# Fitting a minibinder to an epimerase/dehydratase surface

How can a small protein cover greasy helix faces, satisfy exposed backbone groups and accommodate charged side chains all at once? That is the problem posed by this site on an NAD-dependent epimerase/dehydratase domain-containing protein from Ladona fulva. All structures here are computed, and each effect reflects a model's assessment of the interface, not a measurement.

Target: MICAQVHSAKLENKPTVQVLGTGKPLRQFIYSKDLGKLIVWVLREYPEVQPIILSVGEEDEVSIKDAAVAIKDAFGYEGELVFDTSAADGQFKKTASNAKLRKYLLDFKFTPFCQAIKETVDWYNENYEHIRK

Starting binder: GKERYVLYIVFEFPDDDDELEIELELELDDDDDEDIVGDVDDDVTFSLSVNDDGVELKFEGVEGFPFVNVAVVSVRRRSS

Computed backbone of the complex, before any changes:
């Protein structure tokens, strides 16, 4: 949502993009390409019947605000992010432990957040005509 | 032959508290090139493409945010 909103706002020269909530909640952000690799690993190799949490480390949490700012900057959008504090924030923190994943895949390397954003922005810039709204 | 799996995934998204819960029955043979596609609702399609070259996970309908907050995944074999 945020990427599409910012992309559209930049192209339409909108002065603002509205983000629900205060932006203070902390979230872990796992890149879909990394997540896909991990899901396939679960299908092929994960031996337990118990669920496994697929997430970046707890140390890699970012606020919704910081994520939105990073996206804005990557698109080069010069308008303002406006946080709609009348909307509920939801849980302030949804921190999950990836400890079981680390036990099985200690050396799995997550794509850095900024790199994943760059790849996403490149995709939007190349595919603007086909983006669904 | 083929192994039958039930894949349970709960995707949580970072920009609100929405969750997508997916249950898929899959048959995989030889763990090779297969696409796994699941519809979540009228607006969102989940796809997972698997081949020898790599894996690609896409969300259509909410695409443009290629991040998930967390996925909780379990797999069961149905062959027994």
């Amino acid at each position: 949502m945020i990427c599409a909103q910012v992309h559209s706002a930049k192209l339409e020269n909108k002065p603002t993009v509205q983000v629900l909530g205060t932006g203070k909640p902390l979230r872990q952000f796992i890149y879909s390409k990394d997540l896909g690799k991990l899901i396939v690993w679960v299908l092929r190799e994960y031996p337990e019947v118990q669920p496994i949490i697929l997430s970046v480390g707890e140390e890699d949490e970012v606020s919704i605000k910081d994520a939105a700012v990073a996206i804005k900057d990557a698109f080069g959008y010069e308008g303002e992010l406006v946080f709609d504090t009348s909307a509920a924030d939801g849980q302030f923190k949804k921190t999950a432990s990836n400890a079981k994943l680390r036990k099985y895949l200690l050396d799995f390397k997550f794509t850095p957040f900024c790199q994943a954003i760059k790849e996403t922005v490149d995709w939007y810039n190349e595919n603007y005509e086909h983006i669904r709204k | 032959g083929k192994e039958r799996y039930v894949l349970y995934i709960v995707f949580e998204f970072p920009d609100d508290d929405d969750e997508l819960e997916i249950e898929l029955e899959l048959e995989l043979d030889d763990d090779d090139d297969e696409d796994i596609v699941g519809d979540v609702d009228d607006d969102v399609t989940f796809s997972l493409s698997v081949n020898d070259d790599g894996v690609e996970l896409k969300f259509e309908g909410v695409e443009g945010f290629p991040f998930v907050n967390v996925a909780v995944v379990s797999v069961r074999r149905r062959s027994s």

Edited positions belong to the 80-residue binder, while residues written like L43 belong to the target unless stated otherwise. Each mutant is compared with the parent, the best design so far, and its edits carry forward only if it becomes the new parent.

## The helix faces and nearby loops

Mutant 1 combines D to K at position 15, D to P at 31, V to I at 55 and F to L at 65. Strand position 55 rests on G36, K37 and V40. In the loops, 15 grazes M1, I2 and I64, the backbone of 31 hydrogen-bonds to R44, and 65 contacts C3, F29 and I71. What happens?

Prediction: Computed binding goes down. The model finds no reliable arrangement, so no single edit can be blamed.

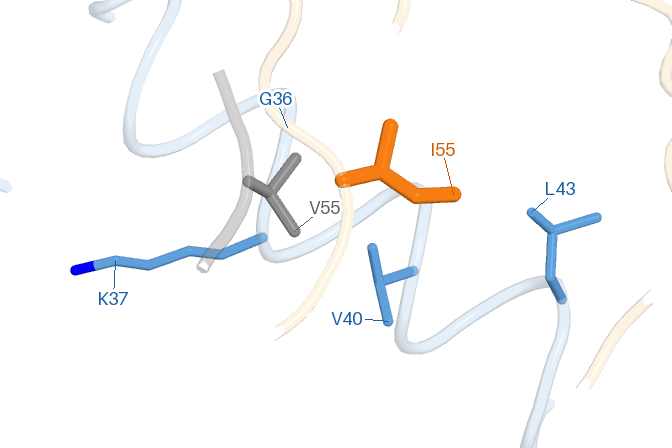
V to I at 55 near target G36, K37, V40 and L43, with the old side chain gray, the new one orange and the target blue. In every panel, a dashed line is a polar contact in that particular model; the text goes by what most predictions agree on, which may be fewer bonds.

Mutant 2 changes P to F at loop position 66, where proline touches Y31 and T120 and bonds to S32 through its backbone. How does an aromatic ring fare?

Prediction: The edit is predicted to be damaging. The S32 bonds persist, but the ring lies against S32 instead of Y31 and T120. Backbone bonds to R44 and Y124 disappear elsewhere, suggesting that this version of the loop accommodates it poorly.

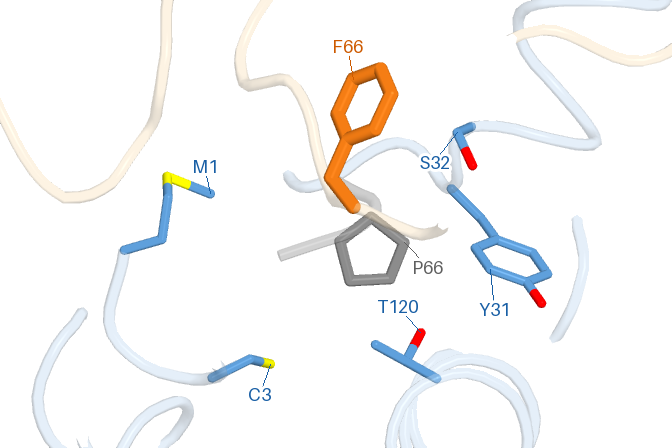
P to F at 66 near target Y31, S32 and T120.

Mutant 3 changes D to Y at loop position 32, which only brushes R44. What follows?

Prediction: The edit is tolerated, with computed binding about level. Tyrosine finds no lasting partner, and although neighbouring contacts with R44 and V40 lapse, this side chain seems peripheral.

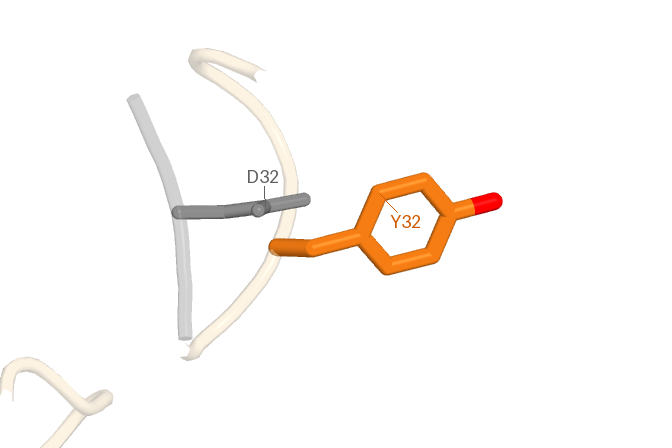
D to Y at 32, with the old binder overlaid on the new pose and no target residue close enough to draw.

Mutant 4 has L to I at position 7, D to L at 17, D to E at 32 and F to V at 67. Strand position 7 touches L43. In the loops, 17 forms a salt bridge with K94, 32 skims R44, and 67 sits in a pocket of F29, I30, Y31, F113, A116 and I117. What is the effect?

Prediction: The predicted effect is strongly negative, and no dependable pose emerges. Underfilling the pocket is one plausible cause, losing the salt bridge another.

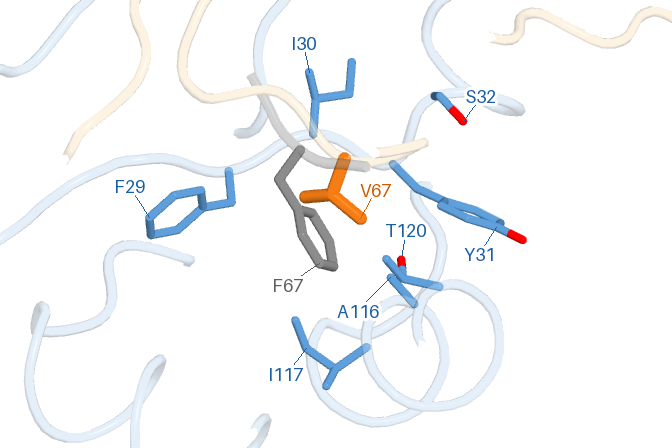
F to V at 67 near target F29, Y31, A116 and I117.

Mutant 5 changes N to D at position 69 on the binder's C-terminal strand, where asparagine hydrogen-bonds to the Q28 backbone. What does a charge do here?

Prediction: Computed binding falls. Aspartate keeps a Q28 bond and adds salt bridges to R27 and K94, while backbone bonds to R44 and Y124 are lost elsewhere. The new pairs may not repay the cost of stripping water from a carboxylate.

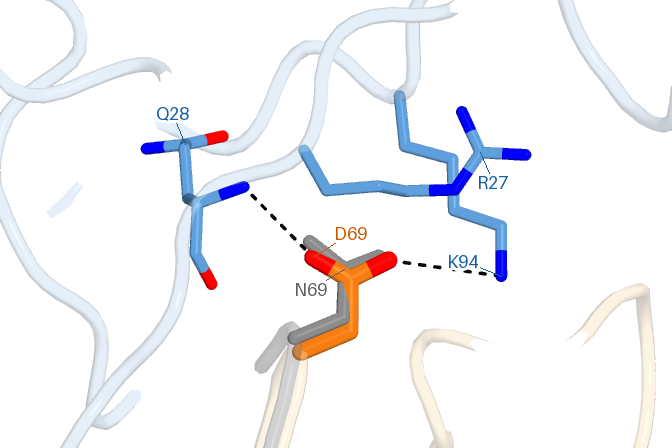
N to D at 69 near target R27, Q28 and K94.

## The rim around W123, M1 and K94

Mutant 6 pairs E to L at strand position 34, which has no persistent contact, with G to D at loop position 64, whose backbone bonds to Y124. How does it compare?

Prediction: The pair is predicted to be advantageous and becomes the parent. Aspartate retains the Y124 bond and leans on W123, while leucine just reaches V40, L43 and R44. Either could help by covering more surface.

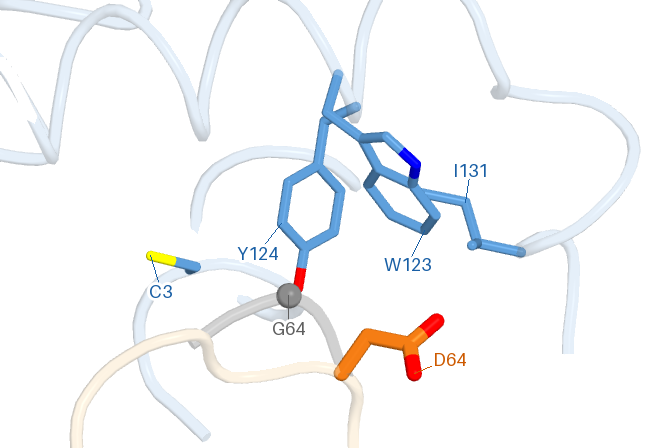
G to D at 64 near target W123 and Y124.

Mutant 7 makes E to R at position 12, D to E at 15 and F to K at 65. Strand position 12 forms a salt bridge with K94, loop position 15 touches M1, and loop position 65 touches M1 and C3. Which way does it go?

Prediction: Computed binding goes up, and this is the new parent. Arginine bonds to the K94 backbone, glutamate contacts M1 and I2 and bonds to the I2 backbone, and lysine merely grazes S32. Longer side chains reaching backbone groups may explain the gain.

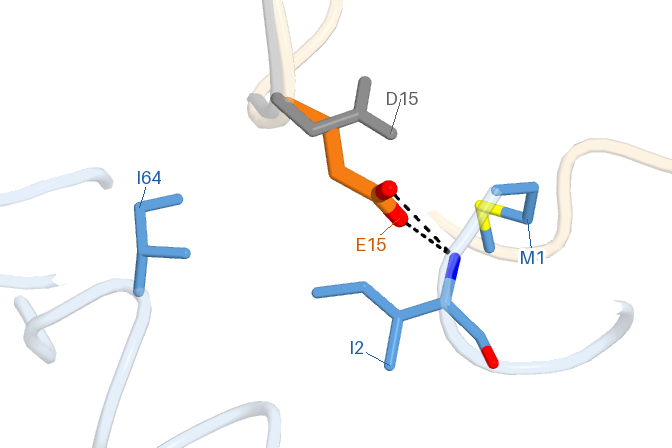
D to E at 15 near target M1 and I2.

Mutant 8 carries I to V at position 9, P to F at 14 and D to A at 17. Strand position 9 meets I39. The loop proline lies on R27 and F29 with a backbone bond to R27, and 17 pairs with R27 and K94. What results?

Prediction: These edits are predicted to be very damaging. Valine and alanine lose touch with the target, and phenylalanine contacts M1 and F29 but not R27. Binder E15 also releases M1 and I2, so the loop probably sits differently.

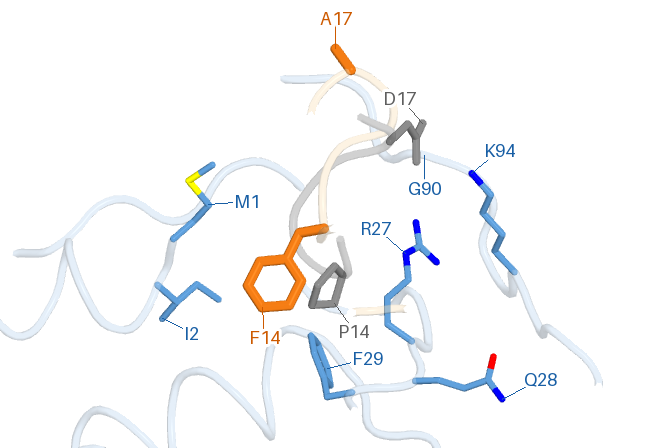
P to F at 14 and D to A at 17 near target R27, F29 and K94.

## The paired strand and its surroundings

Mutant 9 changes A to S at strand position 71, which touches L35 and pairs backbone to backbone with L54. How is a hydroxyl received?

Prediction: The predicted effect is negative. Both contacts remain, though others with K94 and S55 fade. A polar group probably suits this snug, greasy spot poorly.

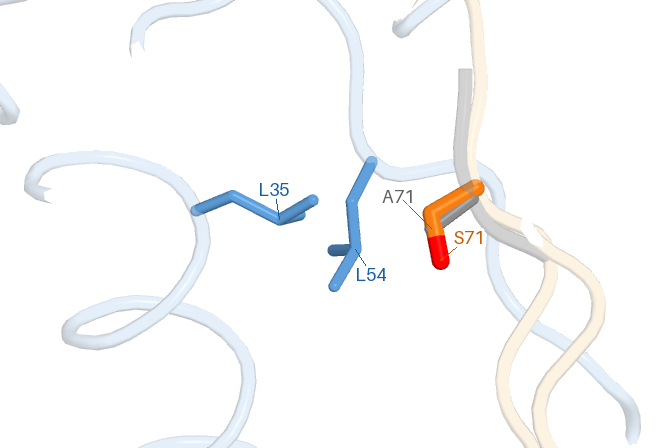
A to S at 71 near target L35 and L54.

Mutant 10 combines D to M at position 16, V to I at 44, F to M at 46 and P to F at 66. The backbone of loop position 16 bonds to K94, strand positions 44 and 46 have no regular target partner, and proline 66 bonds to S32 and touches T120. What is the result?

Prediction: Computed binding rises, giving a new parent. Positions 16, 44 and 46 make no lasting contact, but phenylalanine keeps the S32 bonds and spans T120, W123 and Y124. The contrast with mutant 2 may reflect the altered neighbours at 64 and 65, though the ring's contribution is not isolated.

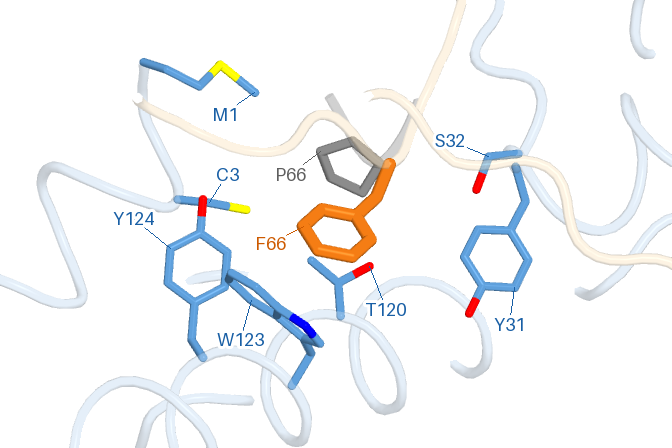
P to F at 66 near target S32, T120, W123 and Y124.

Mutant 11 changes V to S at strand position 70, which contacts Q28, S55 and A96. What does a smaller, polar residue do?

Prediction: It is predicted to be tolerated, and the parent stays. Serine only skims I53, L54, S55 and A96. New backbone bonds from binder F13 and P14 to K94 and R27 may offset packing lost on I39 and L43.

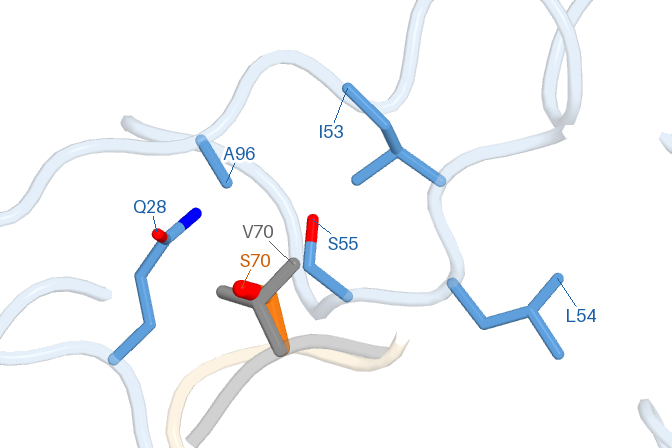
V to S at 70 near target I53, L54, S55 and A96.

Mutant 12 has three strand edits: E to P at position 21, L to V at 26 and D to K at 39. Only 26 regularly touches the target, at L43. What follows?

Prediction: The predicted effect is positive, and this mutant becomes the parent. Valine still meets L43, the other two stay uninvolved, and binder D17 gains a K94 salt bridge. The contacts do not clearly explain the improvement.

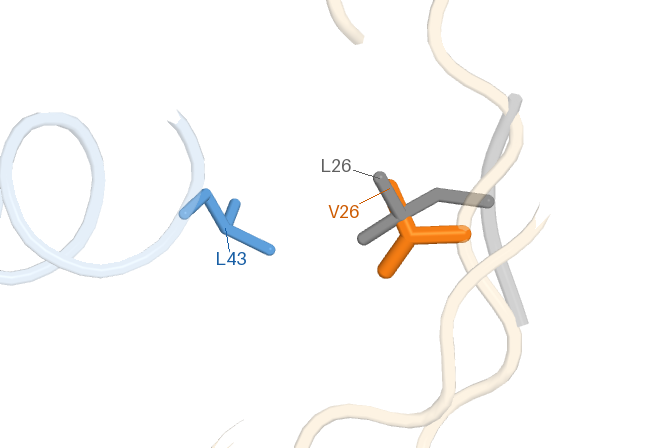
L to V at 26 near target L43.

Mutant 13 brings together F to I at position 59, F to I at 67, N to D at 69 and A to S at 71. Strand position 59 brushes S32, 67 fills its pocket, 69 bonds to Q28, and 71 meets L35 and L54. How does it fare?

Prediction: Computed binding drops sharply. Position 59 loses contact, and isoleucine 67 no longer reaches F113 or I117. Aspartate adds an R27 salt bridge and serine keeps alanine's contacts, but each was unfavorable alone, so the blame may be shared.

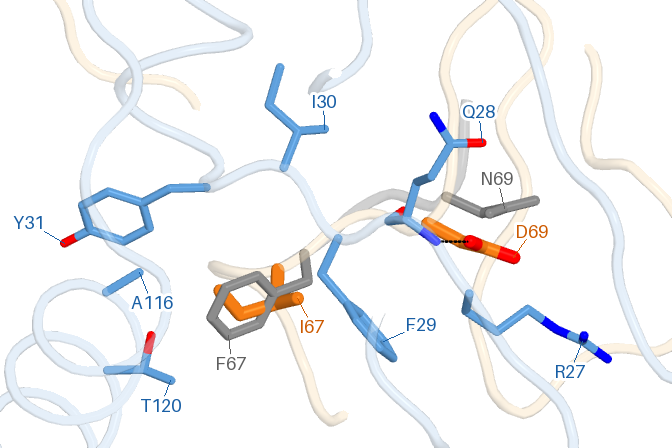
F to I at 67 and N to D at 69 near target R27, Q28, F29, Y31 and A116.

## Around L35, L54 and the F113 pocket

Mutant 14 changes A to V at position 71, beside L35 and paired with L54. What does extra hydrophobic bulk do?

Prediction: The edit is predicted to be highly damaging. Valine keeps those contacts and adds packing against L54, but binder V68 leaves I30 and binder F66 loses a bond to S32. The branched side chain probably crowds the site.

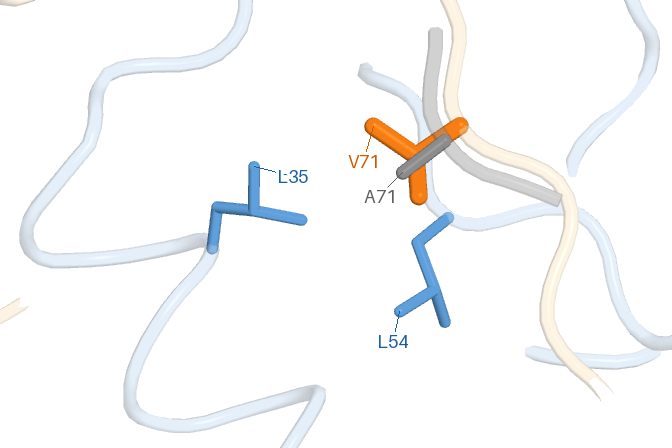
A to V at 71 near target L35 and L54.

Mutant 15 joins A to V at position 71 with M to D at 16, which grazes K94, and V to L at 26, which touches L43. What happens in this combination?

Prediction: Computed binding goes far down. Aspartate finds no partner, leucine holds L43, and valine keeps L35 and L54. Binder V68 again leaves I30, consistent with crowding at 71.

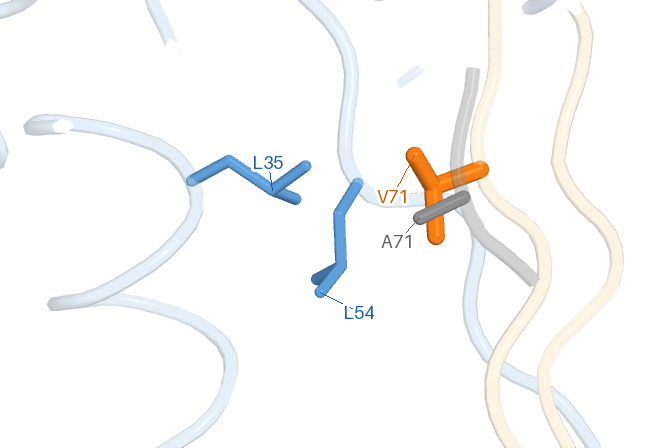
A to V at 71 near target L35 and L54.

Mutant 16 couples A to M at position 71 with V to P at 73. Further along the same strand, 73 contacts V42 and L54 and pairs with the I52 backbone. What is the effect?

Prediction: The predicted effect is severely negative, with no trustworthy placement of the binder. Methionine may overfill the space, and proline lacks the backbone NH used in strand pairing.

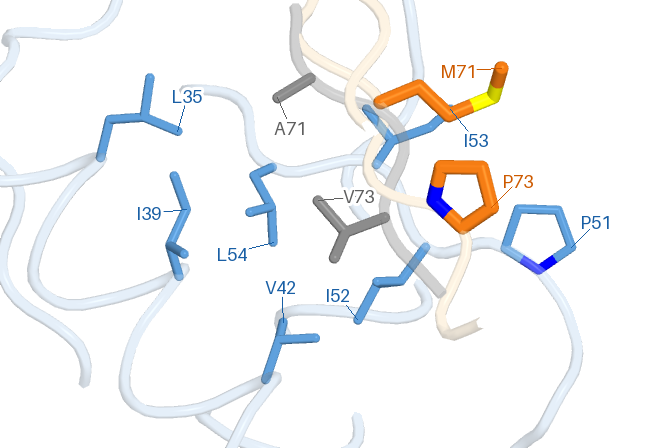
A to M at 71 and V to P at 73 near target L35, V42, I52 and L54.

Mutant 17 changes F to Y at position 67, whose ring sits among F29, Y31, F113, A116 and I117. How does the pocket respond?

Prediction: Computed binding falls steeply, even though tyrosine bonds to the backbones of A116 and I117. Packing on I117 is lost, as are contacts with I30 and W123 elsewhere. The pocket appears fitted to an unsubstituted, nonpolar ring.

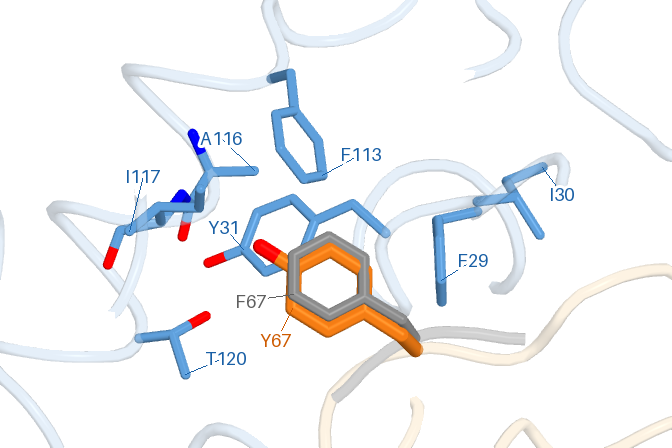
F to Y at 67 near target F29, Y31, F113, A116 and I117.

Mutant 18 makes V to S at position 70 in the current parent, where valine touches S55. What happens in this background?

Prediction: The edit is predicted to be advantageous and yields a new parent. Serine again makes only glancing contacts, while binder F13 and N69 gain hydrogen bonds to K94 and binder P14 settles on R27. Less bulk may let these neighbours approach, although mutant 11 shows that the benefit depends on context.

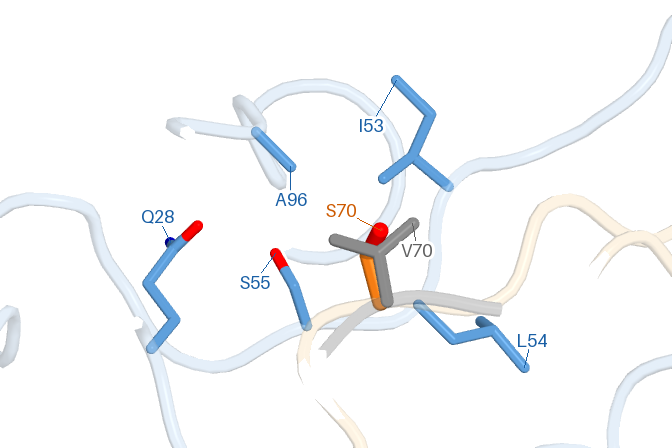
V to S at 70 near target I53, L54, S55 and A96.

Mutant 19 pairs L to F at position 7, which just reaches I39, with F to E at pocket position 67. What results?

Prediction: The pair is predicted to be very damaging, and the binder shifts. The new ring meets V42 and L43, but glutamate abandons the pocket and only brushes S32. Burying a charge there is probably too costly.

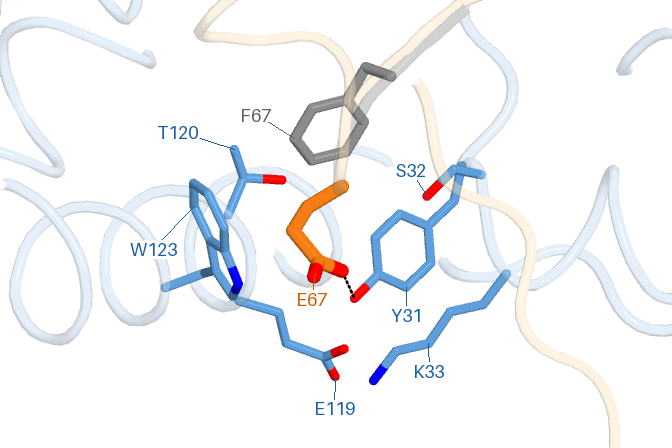
F to E at 67 near target Y31, S32 and T120, with the old binder overlaid on the new pose.

## What this target wants

The best design is mutant 18, with a confidently modelled interface and predicted binding far above the start.

Final binder: GKERYVLYIVFRFPEMDDELPIELEVELDDDDDLDIVGKVDDDITMSLSVNDDGVELKFEGVEDKFFVNSAVVSVRRRSS

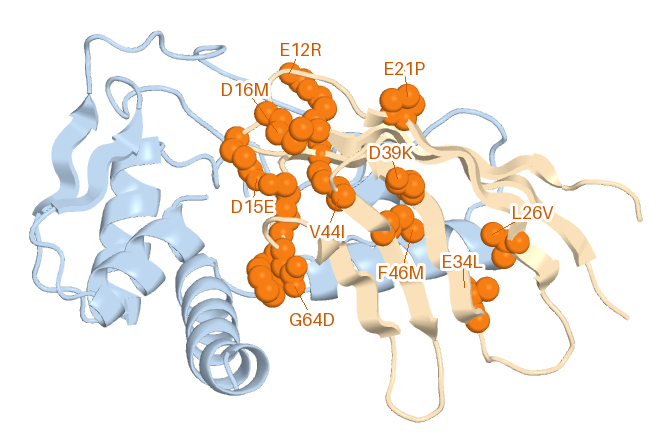
The final complex, with the target pale blue, the binder pale orange and side chains that differ from the start as orange spheres.

The predictions favor phenylalanine at binder position 67 for the F113 pocket and alanine at 71 against L35. Backbone bonds from binder positions 66, 68, 71 and 73 to S32, I30, L54 and I52 align the chains. Aliphatic side chains at 9, 26, 48, 50, 55, 57, 73 and 75 cover the helix from L35 to L43, though none is tested alone.

At the rim, the predictions favor neutral asparagine at 69 and a loop at 12 to 16 that hydrogen-bonds to R27 and K94. Phenylalanine at 66 and serine at 70 suit the final background, but their value depends on the surrounding sequence.

The modelled results argue against tyrosine at 67, a hydroxyl or extra bulk at 71, and aspartate at 69. Smaller or charged residues at 67 and proline at 73 also look risky, though they appear only alongside other edits. An added hydrogen bond or salt bridge is not enough to raise predicted binding when the surrounding fit suffers.